An aspartate sits just beyond a short, glutamate-rich helix, at the start of a loop that continues through a leucine and two prolines. This patch of negative charge and nonpolar surface belongs to our target, a peptidase A2 domain-containing protein from Myxococcota.

The target sequence: METSAGRDVLHRARRHTVADCRHAGLRARVRRRFSHAFEPPAPVVPVRLGAPGGHESAALDGKIDTGADLCGIPERLVIELDLPPIRNVRAVGFAGSARDVVVYRVDVEIDGLVFPRVEALAVDRTYALLGRNLLRVLVVRLDGPREWLDLRRPRIKT

The starting minibinder, 87 residues long: MEEEFKKIFKDKKSAKKLFNLGQQYLIRYLKAKVKGEENSKKAIKNLYQFFAILELFKKFGTKEQVKKFKKKSRKLYREIMKKKKKQ

Computed backbone of the complex, before any changes:
């Protein structure tokens, strides 16, 4: 439906924002209803995942997860996209036992804006978790009663 | 040492041995994952060894060799993880 030059402008602005003083906040806005594929309905945005500097990417749902320190990615995609393991972290599960968990590096694209070299854990899900290491550079608005989310990049102050 | 890897990838038998070794590391990791042991030191070491060999293929192998390596890895993942779903 929409094939306007506006999408091309957003891509060009996205490249500028990744490096330094890009102003992608207003143009990189995602406004969506919550997904009813989850119970209760959840704030979900389409994302693309790819290896840093790689050419292949995979499209999937990304669920906003403010309870996660790091993003999560389906482990199948770790293998499929050749996402490099970079370190281990100590994590405590529900059982209270600590364990080492492998951290991977991934590029995350949301609405044409690429967030490079995001750190992520492998998860046993078909969708990604968008954790606080990514959300910290975004403005996220959740309207529970209306089941709307609004996701955008903040304006650069200086 | 770069010349040694170039030589290995030109020799079909040597490249196949390295291919199989890489896939065996992945198999070991995935079998541990089916048992819920994917975070053990041994399983993590196998995972790193798999990626180390994949990087050798990406650096010194032909595009076709890399494509076959990745295709096999994806097939192995699907086949082994299918068994986990039965439990």
């Amino acid at each position: 439906m929409e094939t306007s030059a506006g999408r091309d402008v957003l891509h060009r602005a996205r490249r500028h924002t990744v490096a330094d003083c890009r102003h992608a906040g207003l143009r990189a806005r995602v406004r969506r209803r919550f997904s009813h594929a989850f119970e209760p309905p959840a704030p979900v945005v389409p994302v693309r995942l790819g290896a840093p500097g790689g050419h292949e990417s995979a499209a999937l749902d990304g669920k906003i997860d403010t309870g996660a320190d790091l993003c999560g990615i389906p482990e199948r995609l770790v293998i499929e996209l050749d996402l490099p393991p970079i370190r281990n972290v100590r994590a405590v599960g529900f059982a209270g036992s600590a364990r080492d968990v492998v951290v991977y590096r991934v590029d995350v694209e949301i609405d044409g804006l690429v967030f490079p070299r995001v750190e992520a854990l492998a998860v046993d899900r078909t969708y990604a978790l968008l954790g606080r290491n990514l959300l910290r550079v975004l403005v996220v608005r959740l309207d529970g009663p209306r089941e709307w989310l609004d996701l955008r990049r903040p304006r650069i102050k200086t | 040492m770069e010349e040694e890897f170039k030589k290995i990838f030109k020799d079909k038998k040597s490249a196949k041995k390295l291919f199989n070794l890489g896939q065996q590391y992945l198999i070991r990791y995935l079998k541990a994952k089916v048992k819920g042991e994917e975070n053990s030191k041994k399983a993590i070491k196998n995972l790193y060894q798999f990626f180390a060999i994949l990087e050798l293929f990406k650096k010194f192998g032909t595009k076709e060799q890399v494509k076959k390596f990745k295709k096999k890895s994806r097939k192995l993942y699907r086949e082994i993880m299918k068994k986990k779903k039965k439990q």

Nothing here is measured: every structure and every effect on binding is a computed prediction.

Initially, the binder's second helix faces target Glu75, its third lies across target Pro85, Val102 and Tyr104, and its fourth runs past target Glu56, Glu80 and Asp82. Each step makes substitutions in the incumbent, the best binder so far.

What verdict describes the predicted effect of leucine 47 to arginine with phenylalanine 51 to isoleucine? Decline, and a steep one. Binder Leu47 rests on target Tyr104, and binder Phe51 nestles among target Val78, Asp82, Leu83 and Pro85. The variant cannot be placed reliably, so we can only infer that added charge, a lost ring or both spoil this mostly nonpolar fit.

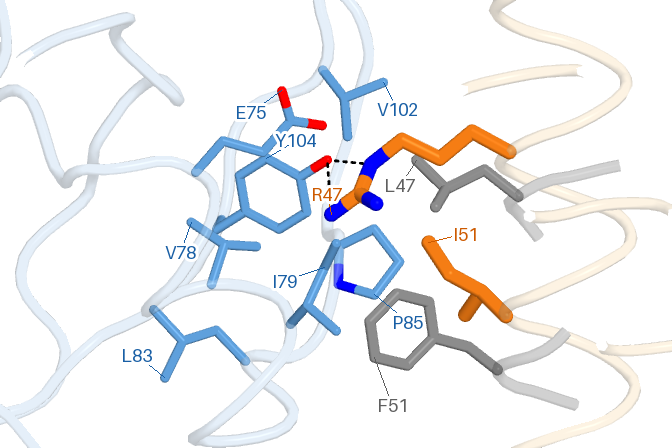
Leucine 47 to arginine and phenylalanine 51 to isoleucine near target Val78, Pro85 and Tyr104, with old side chains gray, new ones orange and target residues blue. In every panel, a dashed line is a polar contact in that particular model; the text goes by what most predictions agree on, which may be fewer bonds.

Is the interaction reinforced by lysine 70 to methionine, arginine 74 to methionine and tyrosine 77 to leucine? No, it is predicted to be badly undermined. Binder Lys70 and Arg74 form salt bridges with target Asp82 and Glu56 respectively, while binder Tyr77 hydrogen-bonds to target Glu75 and the Arg76 backbone. None of the nonpolar replacements can supply such bonds.

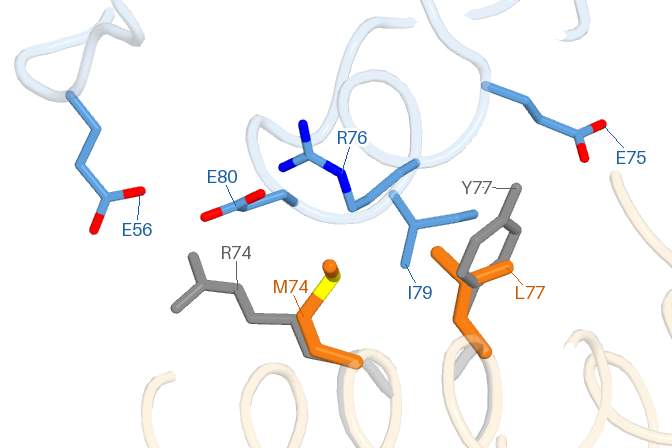
Arginine 74 to methionine and tyrosine 77 to leucine, overlaid on the incumbent's pose near target Glu56, Glu75 and Glu80.

Would lysine 58 to isoleucine, lysine 70 to arginine and arginine 74 to glutamate disrupt binding? Yes, severe disruption is predicted. Binder Lys58 only grazes target Asp82, and position 70 stays positive. Suspicion therefore falls on the new Glu74, which would face target Glu56 and Glu80 with a like charge.

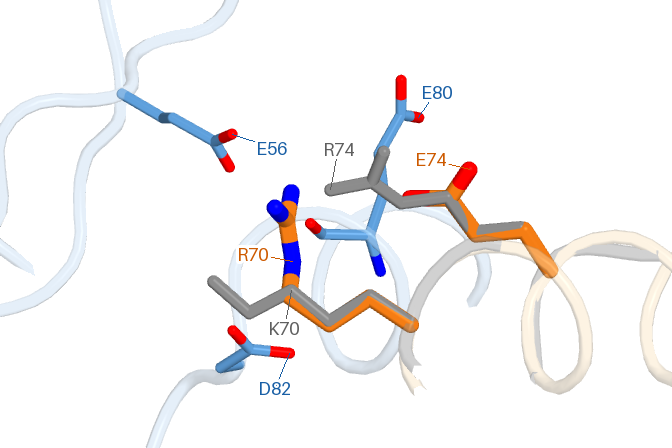
Lysine 70 to arginine and arginine 74 to glutamate, overlaid on the incumbent's pose near target Glu56, Glu80 and Asp82.

What happens to complex formation with phenylalanine 51 to serine, lysine 58 to arginine and arginine 74 to leucine? It is predicted to be strongly disfavoured. Serine is probably too small and polar to fill the ring's place against target Val78 and Leu83, and leucine cannot pair with target Glu56.

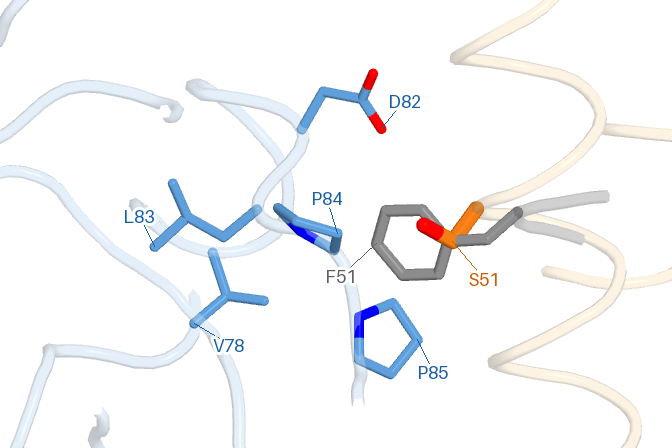
Phenylalanine 51 to serine beside target Val78, Leu83 and Pro85.

Would ordering isoleucine 44 to tyrosine give you a better binder? No, a worse one is expected. The tyrosine keeps isoleucine's contact with target Val102 and adds Asn88. However, binder Tyr48 leaves target Pro85, and target Glu75 loses its packing with binder Tyr29 and its hydrogen bond to binder Tyr77. These losses seem to outweigh the local gain.

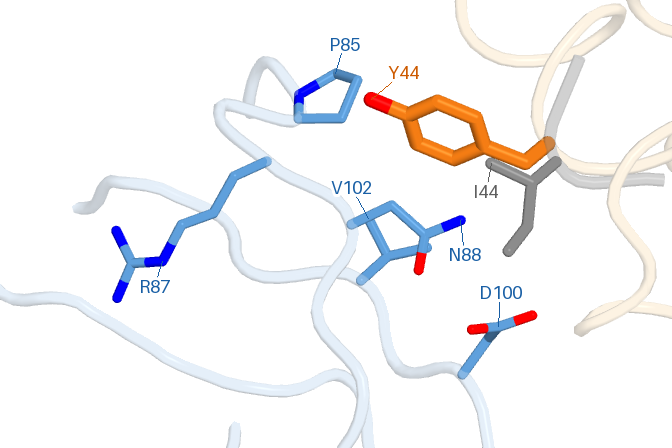
Isoleucine 44 to tyrosine beside target Asn88 and Val102.

Would lysine 70 to asparagine with tyrosine 77 to tryptophan help or hurt? Hurt, and greatly, by prediction. Short, neutral asparagine cannot keep the salt bridge to target Asp82, and tryptophan lacks the hydroxyl suited to target Glu75. Either could explain why no dependable complex emerges.

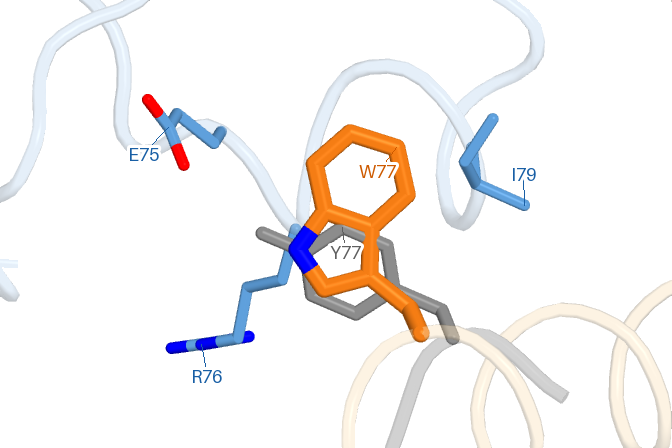
Tyrosine 77 to tryptophan beside target Glu75, Arg76 and Ile79.

What is predicted for tyrosine 48 to phenylalanine, lysine 71 to glutamate and lysine 84 to glutamine? Improvement, and all three enter the incumbent. Where binder Tyr48 touches only target Pro85, phenylalanine also reaches Ile86, Arg87 and Val102. Binder Leu47 gains target Val102 and binder Arg74 gains a salt bridge to target Asp82, although binder Tyr77 loses its bond to target Glu75. Shedding the hydroxyl may let the ring settle against the target's strands. Binder positions 71 and 84 make no lasting contact, but their contribution cannot be excluded.

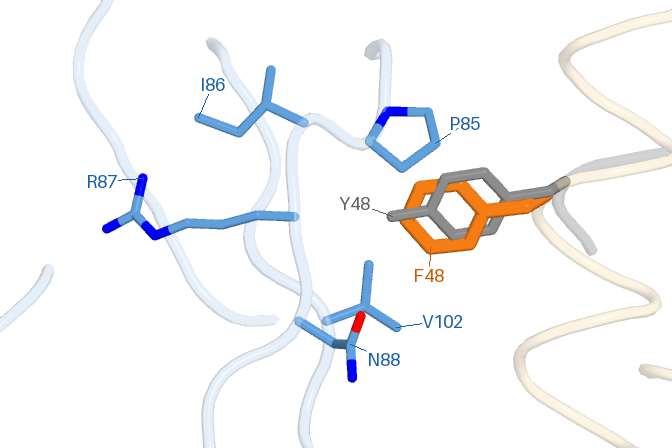
Tyrosine 48 to phenylalanine beside target Pro85, Ile86, Arg87 and Val102.

Are tyrosine 29 to arginine, leucine 54 to threonine and lysine 70 to leucine likely to reinforce the interaction? No, it is expected to be much weaker. Binder position 29 trades a hydrogen bond for a salt bridge with target Glu75. Meanwhile, target Asp82 loses its bridges to binder positions 70 and 74 and most of its contact with position 54, gaining a bridge to binder Lys58. New charge pairs apparently need not repay the loss of old ones.

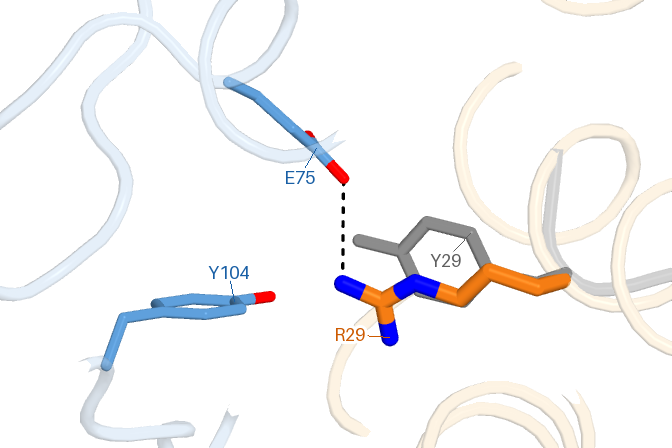
Tyrosine 29 to arginine beside target Glu75 and Tyr104.

Would isoleucine 44 to proline, leucine 54 to methionine and tyrosine 77 to leucine disrupt binding? Yes, modelled binding suffers heavily. Proline may distort the binder's third helix where Ile44 meets target Asp100 and Val102, and leucine cannot copy the tyrosine's hydrogen bond to the backbone of target Arg76. Methionine's effect beside target Asp82 remains unknown.

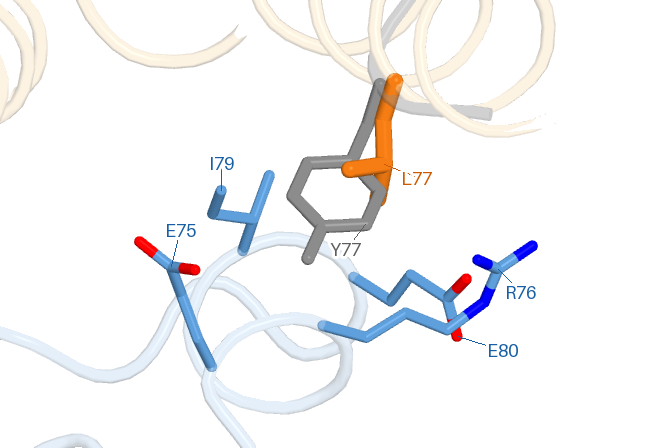
Tyrosine 77 to leucine beside target Arg76 and Ile79.

How does complex formation respond to phenylalanine 48 to aspartate with arginine 74 to asparagine? It is predicted to be far less favourable. A ring lying on target Pro85 and Val102 becomes a small acid, and the charge pairing with target Glu56 and Asp82 disappears. Both substitutions make the binder more negative, probably a poor match for this acidic site.

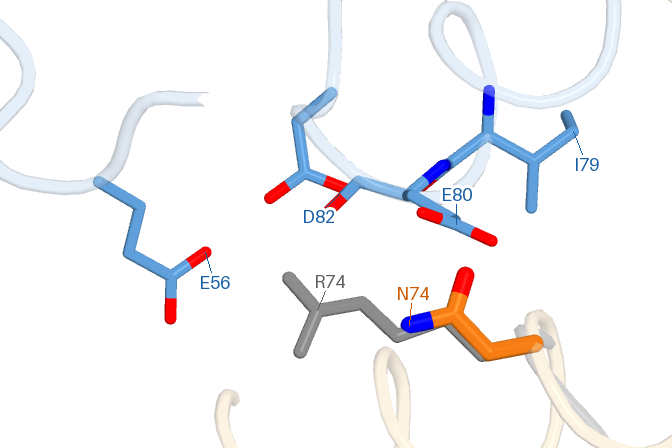
Arginine 74 to asparagine, overlaid on the incumbent's pose near target Glu56, Glu80 and Asp82.

Would ordering arginine 74 to phenylalanine alone get you a better binder? No, the prediction is a far worse one. The arginine bridges target Glu56 and Asp82 and hydrogen-bonds to the backbone of target Glu80. A phenyl ring can do neither, so this isolated substitution suggests that bulk is not enough here.

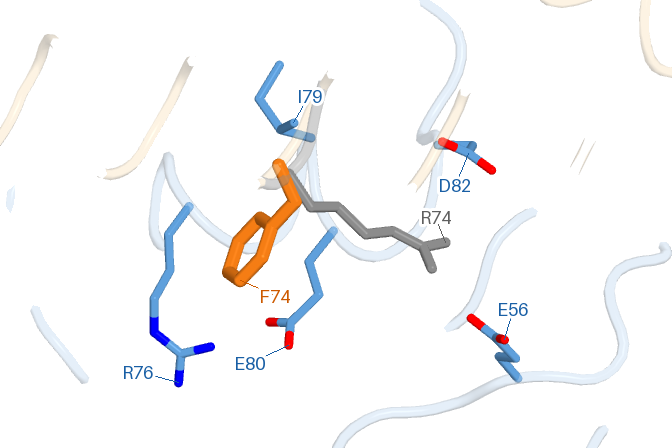
Arginine 74 to phenylalanine beside target Glu56, Glu80 and Asp82.

Does arginine 74 to glutamate, by itself, help or hurt? It hurts predicted binding severely. No trustworthy arrangement emerges, plausibly because the arginine's bonds are gone and a carboxylate would repel the target acids around it.

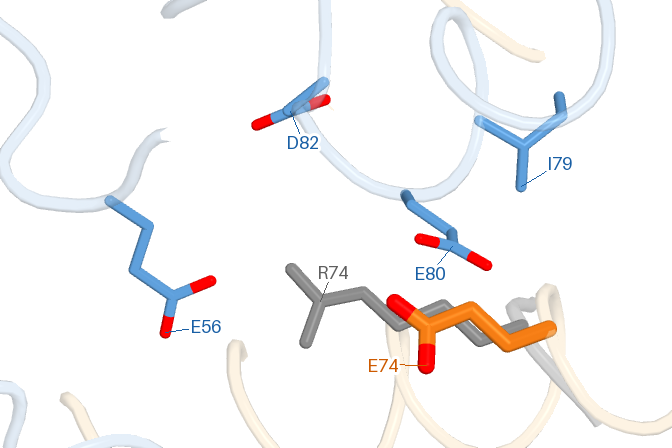
Arginine 74 to glutamate beside target Glu56, Glu80 and Asp82.

Which word sums up leucine 47 to asparagine, phenylalanine 48 to tyrosine and phenylalanine 51 to alanine? Decline, predicted to be large. Together the original side chains cover target Val78, the stretch from Asp82 to Arg87, Val102 and Tyr104. Making two more polar and shrinking the third probably dismantles that packing.

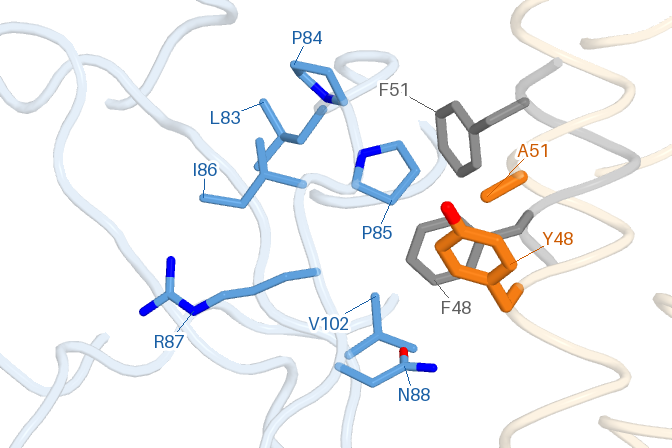
Phenylalanine 48 to tyrosine and phenylalanine 51 to alanine beside target Leu83, Pro85 and Val102.

Should leucine 47 to alanine with lysine 70 to glutamine reinforce the interaction? No, the computed interaction is greatly undermined. Alanine likely falls short of target Val102 and Tyr104, which leucine reaches, while glutamine offers target Asp82 no charge. We cannot tell which matters more.

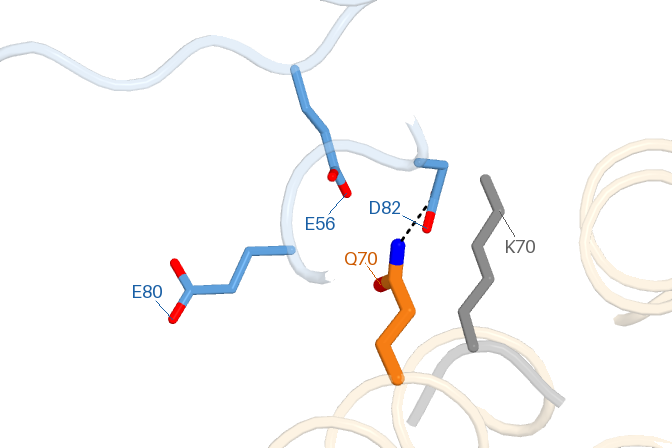
Lysine 70 to glutamine beside target Glu56, Glu80 and Asp82.

Would tyrosine 29 to tryptophan with phenylalanine 50 to tyrosine disrupt binding? No, predicted binding is greatly enhanced, and both join the incumbent. Binder position 29 gives up its hydrogen bond to target Glu75 and instead lies against Glu75 and Ile79. Binder position 50, which already brushes target Ile79, now brushes Asp82 too, and binder Ile44 gains target Asn88. The broad indole is the likelier contributor, though neither substitution is tried alone.

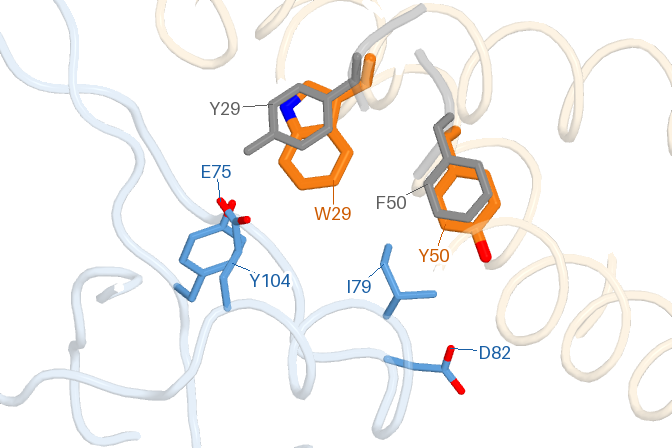
Tyrosine 29 to tryptophan and phenylalanine 50 to tyrosine beside target Glu75, Ile79 and Asp82.

What do arginine 74 to glutamate and tyrosine 77 to leucine mean for complex formation? It is predicted to be heavily disfavoured. The leucine still touches target Arg76 and Ile79 and adds Glu80, but the glutamate loses the arginine's salt bridges and backbone hydrogen bond. A new bridge from binder Lys58 to target Asp82 apparently cannot compensate.

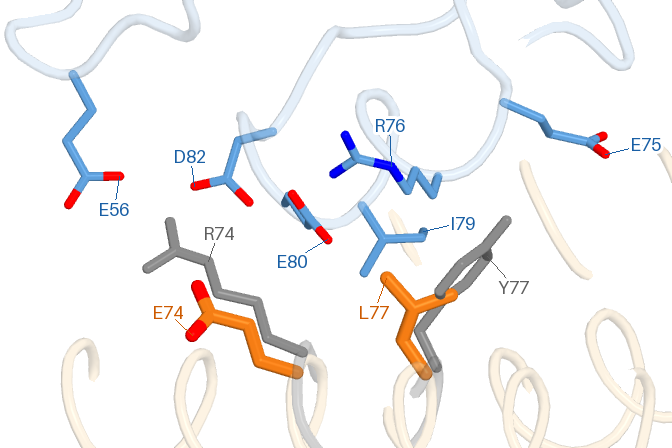
Arginine 74 to glutamate and tyrosine 77 to leucine beside target Glu56, Arg76, Glu80 and Asp82.

Would ordering isoleucine 44 to tyrosine on this incumbent give you a better binder? Yes, a better one is predicted, and it becomes the incumbent. The ring keeps target Asn88 and Val102, leaves Asp100 and reaches Pro85 and Arg87. Binder Asn39 gains a backbone hydrogen bond to target Asn88, and binder Lys58 bridges to target Asp82. Binder Lys41 escapes the like charge of target Arg90 but loses its bridge to target Asp100. This same substitution sets the starting design back, so the intervening changes presumably let the ring sit differently.

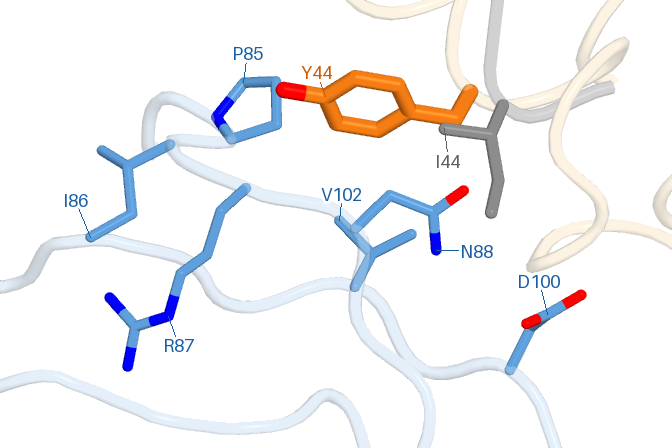
Isoleucine 44 to tyrosine beside target Pro85, Arg87, Asn88 and Val102.

Would asparagine 39 to threonine, tyrosine 44 to valine and arginine 74 to methionine help or hurt? Hurt, by a wide predicted margin. Binder position 39 loses its bond to target Asn88, valine misses target Pro85 and Arg87, and methionine leans on target Ile79 and Glu80 without the arginine's polar bonds. Binder Phe48 regains contact with target Pro85 through Arg87, seemingly too little to make up the difference.

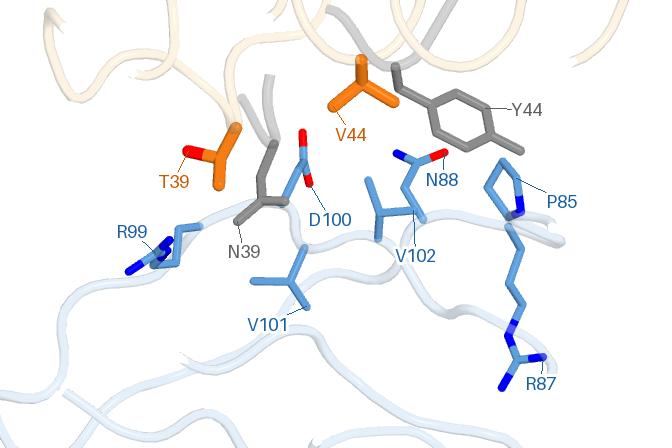
Asparagine 39 to threonine and tyrosine 44 to valine beside target Asn88, Asp100 and Val102.

The best design overall therefore carries Trp29, Tyr44, Phe48, Tyr50, Glu71 and Gln84. Its interface is modelled with confidence, and it is predicted to bind far better than the starting design.

Its sequence: MEEEFKKIFKDKKSAKKLFNLGQQYLIRWLKAKVKGEENSKKAYKNLFQYFAILELFKKFGTKEQVKKFKEKSRKLYREIMKKQKKQ

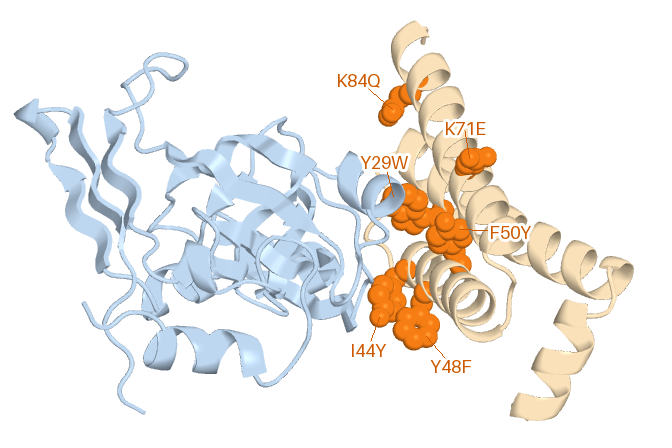
The whole final complex, with the target pale blue, the binder pale orange and side chains that differ from the start as orange spheres.

What does this target want? Most clearly, the predictions favour arginine at binder position 74, pairing with target Glu56 and hydrogen-bonding to the Glu80 backbone. Binder Lys33, Lys58 and Lys70 add positive partners for the site's acids. Beside these charges, the favoured designs keep large nonpolar side chains: binder Phe51 against target Val78 and the proline loop, and binder Leu47 against target Tyr104. They also keep binder Tyr77 on the target's helix, although these three positions are only ever changed alongside others.

The predicted gains come with aromatic rings on the binder: tryptophan at 29 together with tyrosine at 50, phenylalanine at 48 (whose contacts fade in the final complex), and tyrosine at 44 only once the other substitutions are in place. The predictions argue against neutralising or reversing the charge at 74 and, less directly, against removing the charge at 70 or putting small or polar side chains at 47 and 51.